Engineer: The target is a DUF7344 domain-containing protein from Halobellus: MSPASGGEKLSTAEALELLASETRYRLLRAFCESDLGSDARIALPELLETISETSTEGGDGPGSESDRERERLAVELRHNHLPRLDGRDVIDWDTEADTVARGPTFDELRPLVELIDEHGDELPERW

The starting binder is a nanobody, numbered sequentially along its chain: QVQLVESGGGLVQSGDSLRLSCTASGRTDDLRSMGWYRQAPGKRRELVADILRDGGTFYADSVKGRFTISRDNTKDTVYLQMNSLKPEDTAVYYCNAWNREENRSYWGKGTQVTVSS

Here is the predicted structure of the unmutated complex.
């Protein structure tokens, strides 16, 4: 009988499913790499900037390609990634304050995040 | 700057339908999306459905196929049609509007939906 979902334990399949998005991987890696304590919270604009790959000096304004990519990421974070990670207690998303912290199951996912990071050059560039 | 007024909640039986509505007023031109979150007793507020100004929609997995969000841009009003309601859908439903430029949400006061078995 499988344990009830409710956030204490992730199966390997669930962990892999959560990591099947480059955006979710980057979000989780950012929490792994920071000196944030387990209770530290990051605002969504700062998190968005941290996980963004694109920085284009000449094109960074309203309507630019960089701005459209940032908007797409913001929409995807809000509607896909944060709900999915929060729903498994990997992160704690305060929807009223729009802040994110590590959740109680974060450390169960950490070994896989670190393994992917260690072997990054061996993986396809696109997820 | 933005006020949201919900209506349509109530007490229903499992399998019934309800339709929620939310009307925005104030500075509504900058809203990127409007939608619904819910909060059940003892749980955190979670996304239920959202609709972008350009018509894109998003649904929580738990409500896909049962709930439909729609928007009347001429009235700044969004609707949530909730079909095949289950006791697990019991919650306070909050209208949310999201300003992209400010990265700021606006919230209604919430409307109670109670589904008895």
């Amino acid at each position: 009988m499988s344990p009830a979902s409710g956030g204490e334990k992730l199966s390997t399949a669930e962990a892999l499913e959560l990591l099947a998005s480059e955006t979710r991987y980057r979000l989780l890696r950012a929490f792994c790499e920071s000196d944030l304590g387990s209770d530290a919270r990051i605002a969504l604009p700062e998190l968005l900037e941290t996980i963004s790959e694109t920085s284009t000096e000449g094109g960074d304004g309203p309507g630019s390609e960089s701005d459209r990519e940032r908007e797409r990421l913001a929409v995807e974070l809000r509607h896909n990634h944060l709900p999915r990670l929060d729903g498994r207690d990997v992160i704690d998303w305060d929807t009223e304050a729009d802040t994110v912290a590590r959740g109680p199951t974060f450390d169960e996912l950490r070994p896989l995040v670190e393994l992917i990071d260690e072997h990054g050059d061996e993986l396809p560039e696109r997820w | 700057q933005v006020q949201l007024v919900e209506s349509g909640g109530g007490l229903v039986q499992s399998g019934d339908s309800l339709r929620l509505s939310c009307t925005a007023s104030g500075r509504t031109d900058d809203l990127r999306s409007m939608g619904w979150y819910r909060q059940a007793p003892g749980k955190r507020r979670e996304l239920v459905a959202d609709i972008l100004r350009d018509g894109g929609t998003f649904y929580a997995d738990s409500v896909k196929g049962r709930f439909t969000i729609s928007r009347d841009n001429t009235k700044d009003t969004v609707y949530l049609q909730m079909n095949s309601l289950k006791p697990e859908d019991t919650a306070v439903y909050y209208c949310n509007a999201w300003n992209r430029e400010e990265n700021r949400s606006y919230w209604g006061k919430g409307t109670q939906v109670t589904v008895s078995s």

Where does it sit?

Analyst: Mainly against a helical stretch of the target bearing Glu71, Ala74, Val75, Arg78 and His79, with the nanobody's framework reaching target residues Asp92, Thr95 and Glu96. Every structure and binding effect here is a computer prediction, not a measurement.

Engineer: Taking that design as the baseline, what does L52N in CDR2 do?

Analyst: Predicted binding is greatly reduced. Leu52 rests against the target's Val75, and with asparagine no reliable complex emerges. A polar amide is probably a poor partner for that hydrophobic side chain.

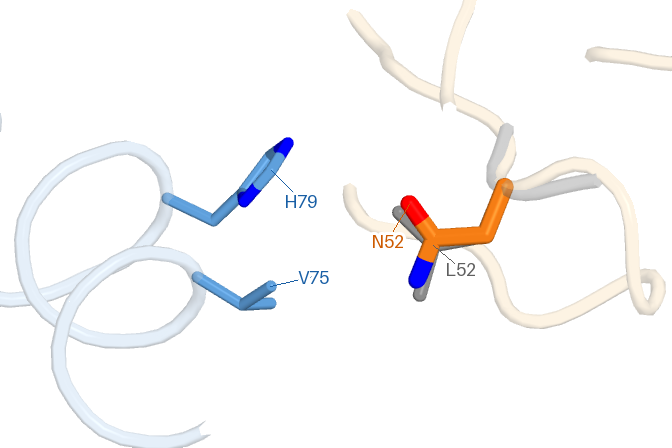
L52N overlaid on the baseline pose, with the old side chain gray, the new one orange, and target Val75 and His79 blue. Here and below, any dashes link polar atoms that lie close in one sampled model; the text goes by what most predictions agree on, which may be fewer bonds.

Engineer: And R32L, in CDR1?

Analyst: It improves predicted binding and becomes the baseline. Arg32 forms a salt bridge with the target's Glu71; leucine gives that up but still lies against Glu71 and also reaches Val75. Elsewhere some contacts go, while the binder's Ser33 and Asp50 gain polar links to target Arg78. The benefit may come from nonpolar packing, that rearrangement, or both.

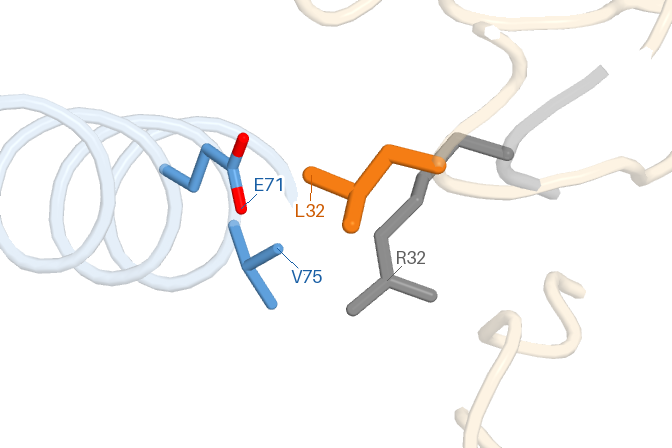
R32L beside target Glu71 and Val75.

Engineer: What about L32M together with S105D in CDR3?

Analyst: The pair sharply reduces predicted binding, leaving no trustworthy pose. In the baseline, Leu32 covers target Glu71 and Val75, and Ser105 hydrogen-bonds to target Asp98. An aspartate there could repel Asp98, but neither mutation can be blamed individually.

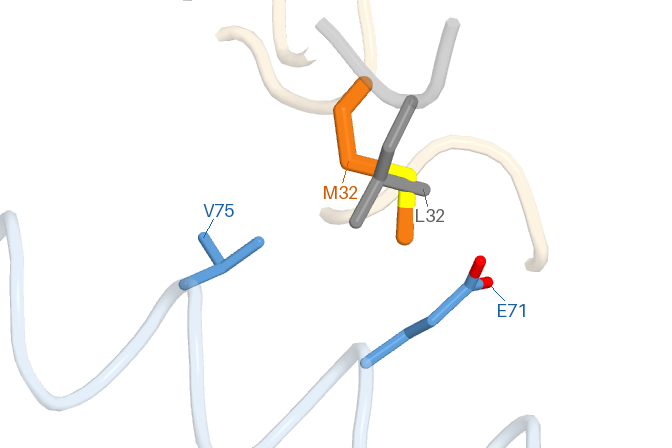
L32M beside target Glu71 and Val75.

Engineer: How does F58L in CDR2 fare with R104I in CDR3?

Analyst: Predicted binding is heavily reduced, and the binder cannot be placed with confidence. Phe58 leans on the target's His79, while Arg104 only grazes target Asp98. Losing an aromatic ring or a positive charge near an acid could each matter; this variant cannot separate them.

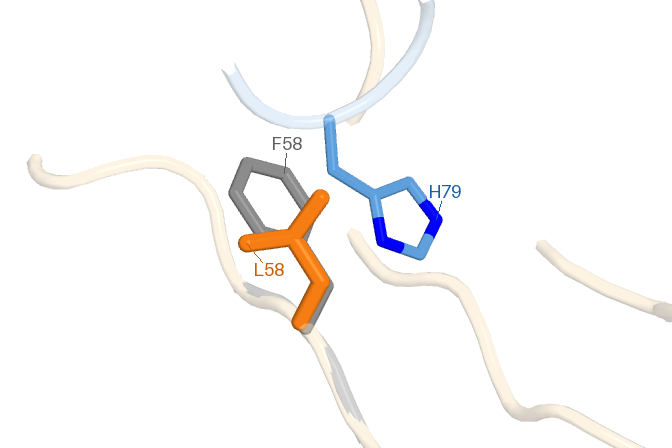
F58L overlaid on the baseline pose, with target His79.

Engineer: Suppose L32N is combined with S105Q.

Analyst: The result is a large reduction in predicted binding, with no dependable pose. Asparagine puts a polar group where Leu32 meets target Val75, and glutamine may be too long to reproduce Ser105's hydrogen bonds to target Asp98. Either could be responsible.

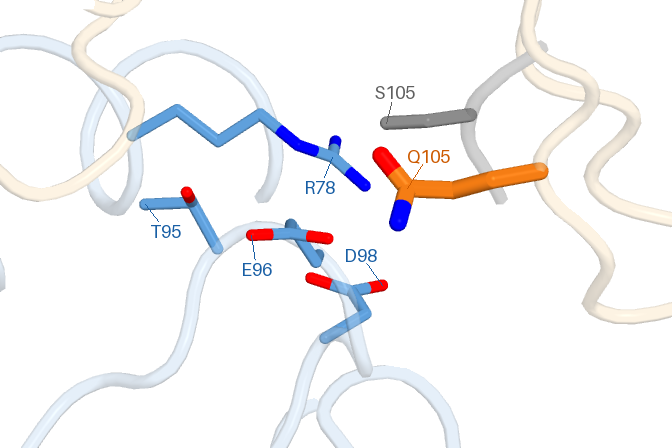
S105Q near target Arg78, Thr95, Glu96 and Asp98.

Engineer: And L32P alone?

Analyst: Predicted binding is drastically reduced. No convincing complex remains to replace leucine's contacts with target Glu71 and Val75. Proline has little reach, restricts the backbone and lacks an amide hydrogen, so it may distort CDR1.

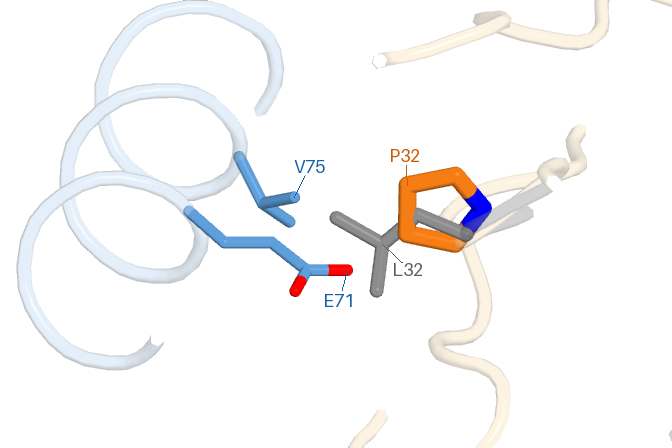
L32P beside target Glu71 and Val75.

Engineer: What happens with D50E in CDR2?

Analyst: It greatly reduces predicted binding. Asp50 makes a salt bridge with the target's Arg78 and a hydrogen bond with His79, whereas the glutamate variant has no credible pose. Since the charge is the same, the extra methylene probably puts the carboxylate out of position.

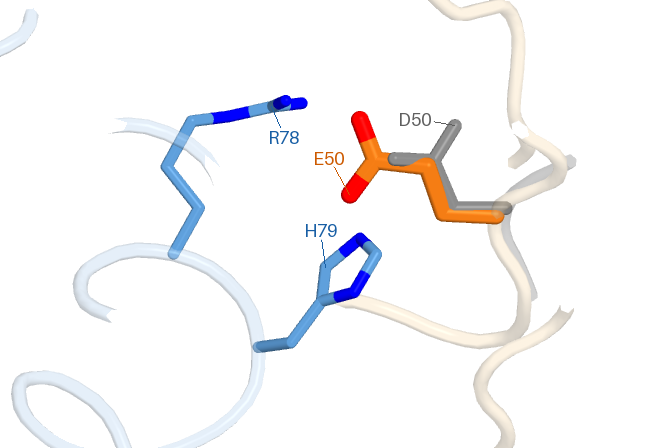
D50E overlaid on the baseline pose, with target Arg78 and His79.

Engineer: What does R100F do in CDR3?

Analyst: Predicted binding is improved, making this the baseline. By now Arg100 merely lies against the target's Glu71, whereas phenylalanine spreads across target Leu48, Arg70, Glu71 and Ala74. A broad ring seems to suit these small or hydrophobic residues and the carbon stems of the charged ones. The binder's Trp98 also picks up target Val75, although Ser33 and Asp50 lose their links to Arg78.

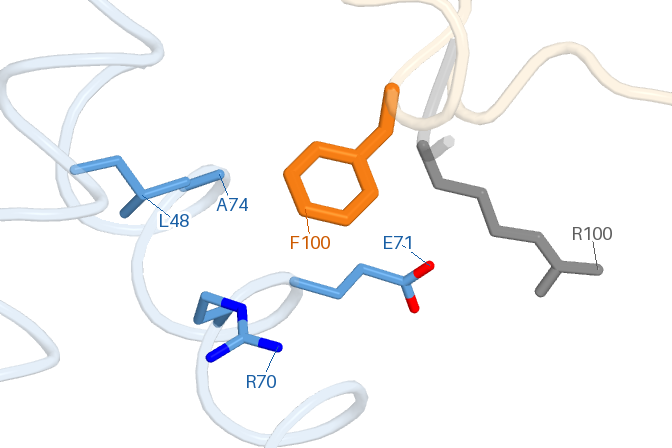
R100F among target Leu48, Arg70, Glu71 and Ala74.

Engineer: And N103D, further along that loop?

Analyst: Predicted binding is essentially unchanged, so Asn103 stays. Aspartate keeps the contact with target Pro45 and adds a salt bridge to Arg70. However, the binder's Glu101 comes close to the like-charged target Asp67, and Phe100 loses target Leu48, which may cancel the gain.

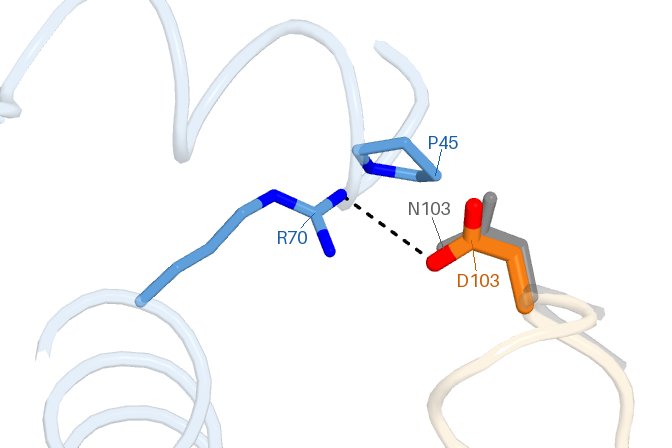
N103D beside target Pro45 and Arg70.

Engineer: How about W98D, also in CDR3?

Analyst: Predicted binding is severely reduced. Trp98 lies across the target's Ala74, Val75 and Arg78; with aspartate, the pose becomes unreliable. A small acid might pair with Arg78, but presumably cannot replace the indole's wide nonpolar face.

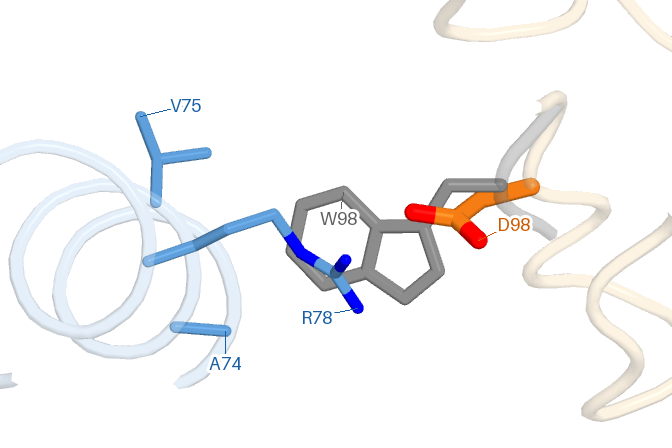
W98D overlaid on the baseline pose, with target Ala74, Val75 and Arg78.

Engineer: What about F100L?

Analyst: That reduces predicted binding. Leucine retains target Glu71 and Ala74 but misses Leu48 and Arg70, suggesting that hydrophobicity is not enough without the ring's reach.

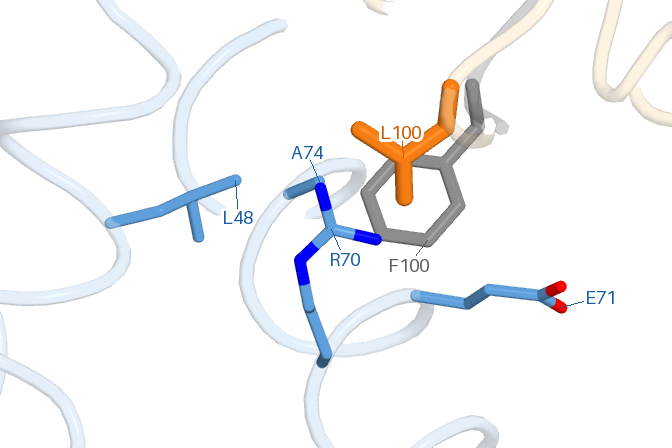
F100L with target Leu48, Arg70, Glu71 and Ala74.

Engineer: And S105T?

Analyst: It leaves predicted binding about unchanged and is not kept. In this baseline Ser105 only brushes target Arg78, and threonine just skims Arg78 and Asp98. The added methyl group appears to offer no useful interaction.

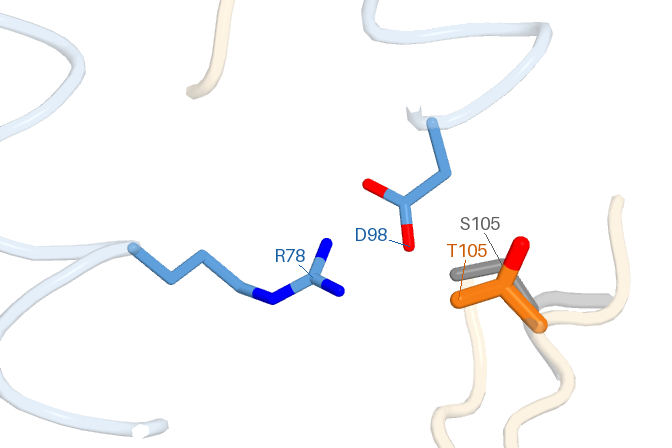
S105T near target Arg78 and Asp98.

Engineer: How does F100V compare with the baseline?

Analyst: Its predicted binding is reduced. Of the target residues under the ring, valine keeps only Glu71. The binder's Leu32 also loses target Glu71 and Trp98 loses Val75, so the short side chain may loosen the surrounding interface.

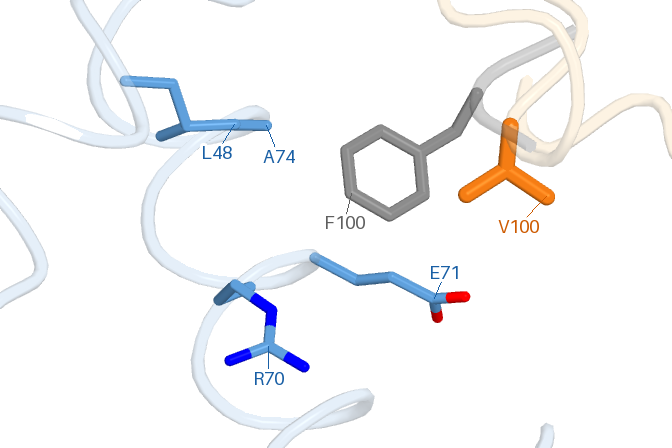
F100V with target Leu48, Arg70, Glu71 and Ala74.

Engineer: What does W98Y give?

Analyst: Reduced predicted binding. Tyrosine still meets the target's Arg78 but drops Ala74 and Val75, and the binder's Glu101 approaches target Asp67. A single ring apparently cannot span what the indole does.

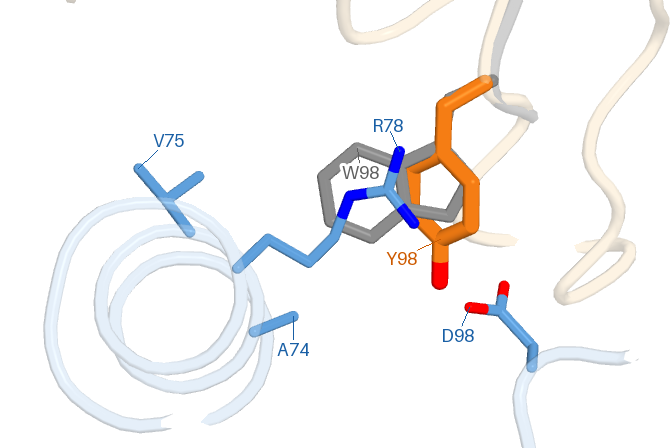
W98Y with target Ala74, Val75, Arg78 and Asp98.

Engineer: And F100I?

Analyst: Predicted binding is strongly reduced. Isoleucine holds target Glu71 but loses Leu48, Arg70 and Ala74, again pointing to the value of the ring. The contacts do not explain why it fares worse than valine.

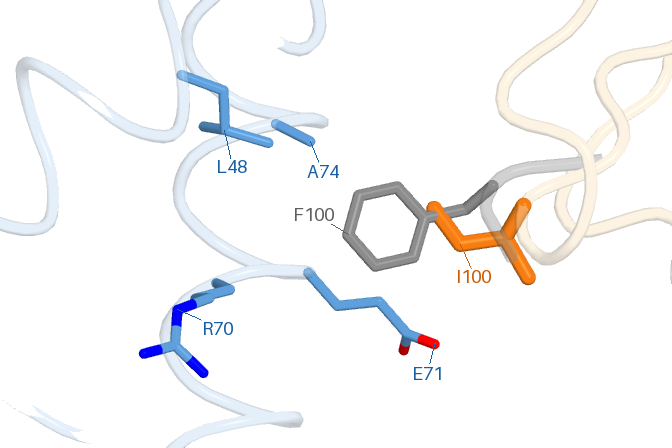
F100I with target Leu48, Arg70, Glu71 and Ala74.

Engineer: What about F58Y with S105N?

Analyst: Together they improve predicted binding, and both are kept. Tyr58 rests on the target's His79 as phenylalanine does. Asn105 turns serine's glancing touch on target Arg78 into hydrogen bonds with Arg78 and Asp98. An amide can both accept from arginine and donate to aspartate, a plausible source of the gain, but neither mutation is tested alone.

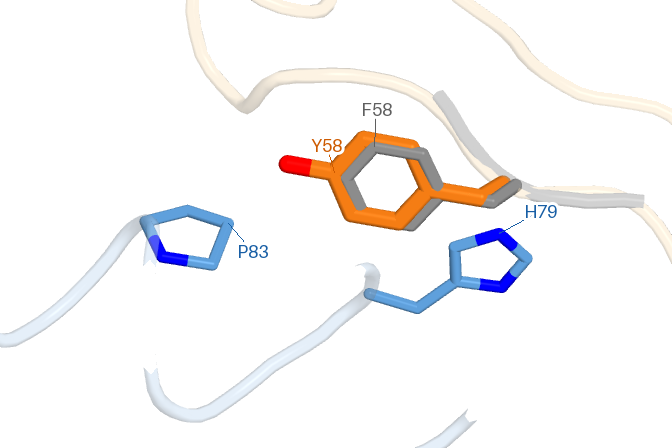
F58Y near target His79 and Pro83.

Engineer: Which design comes out best overall?

Analyst: That variant, carrying R32L, F58Y, R100F and S105N. Its predicted binding is greatly improved over the start, and its interface is modelled with confidence.

Its sequence is: QVQLVESGGGLVQSGDSLRLSCTASGRTDDLLSMGWYRQAPGKRRELVADILRDGGTYYADSVKGRFTISRDNTKDTVYLQMNSLKPEDTAVYYCNAWNFEENRNYWGKGTQVTVSS

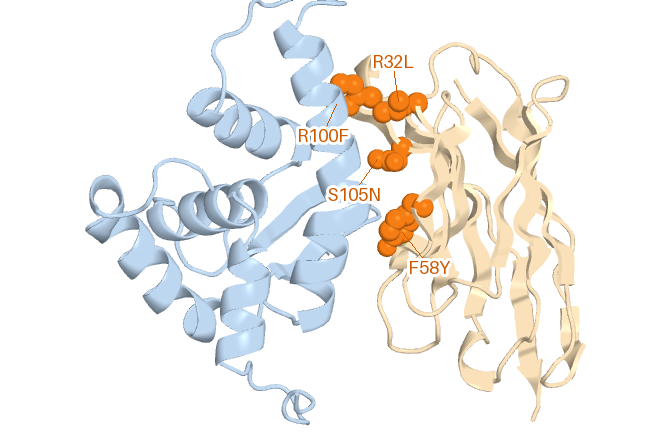
The final complex, with the target pale blue, the binder pale orange, and side chains that differ from the start as orange spheres.

Engineer: So what does this target want from a binder?

Analyst: The predictions favor broad nonpolar side chains along the target's helix: tryptophan at binder position 98 over Ala74, Val75 and Arg78, and phenylalanine at 100 over Arg70, Glu71 and Ala74. Leucine suits 32, beside target Glu71, and 52, against Val75 and His79. An aromatic ring at 58 also meets His79, though its importance is never isolated.

Around that core, they favor precisely placed polar groups: aspartate at 50 for target His79, and possibly asparagine at 105 between target Arg78 and Asp98. The binder's Tyr37 and Asn96 also hydrogen-bond to Arg78, while its Arg44, Arg45 and Arg53 pair with target Asp92, Glu96 and Glu71 respectively, although none of these is varied.

The predictions argue against aliphatic replacements for the ring at 100, tyrosine or aspartate at 98, asparagine at 52, proline at 32 and a longer acid at 50. Nor do they reward every salt bridge: adding one at 103 brings no net gain, and 32 does better with leucine than with its charge-paired arginine.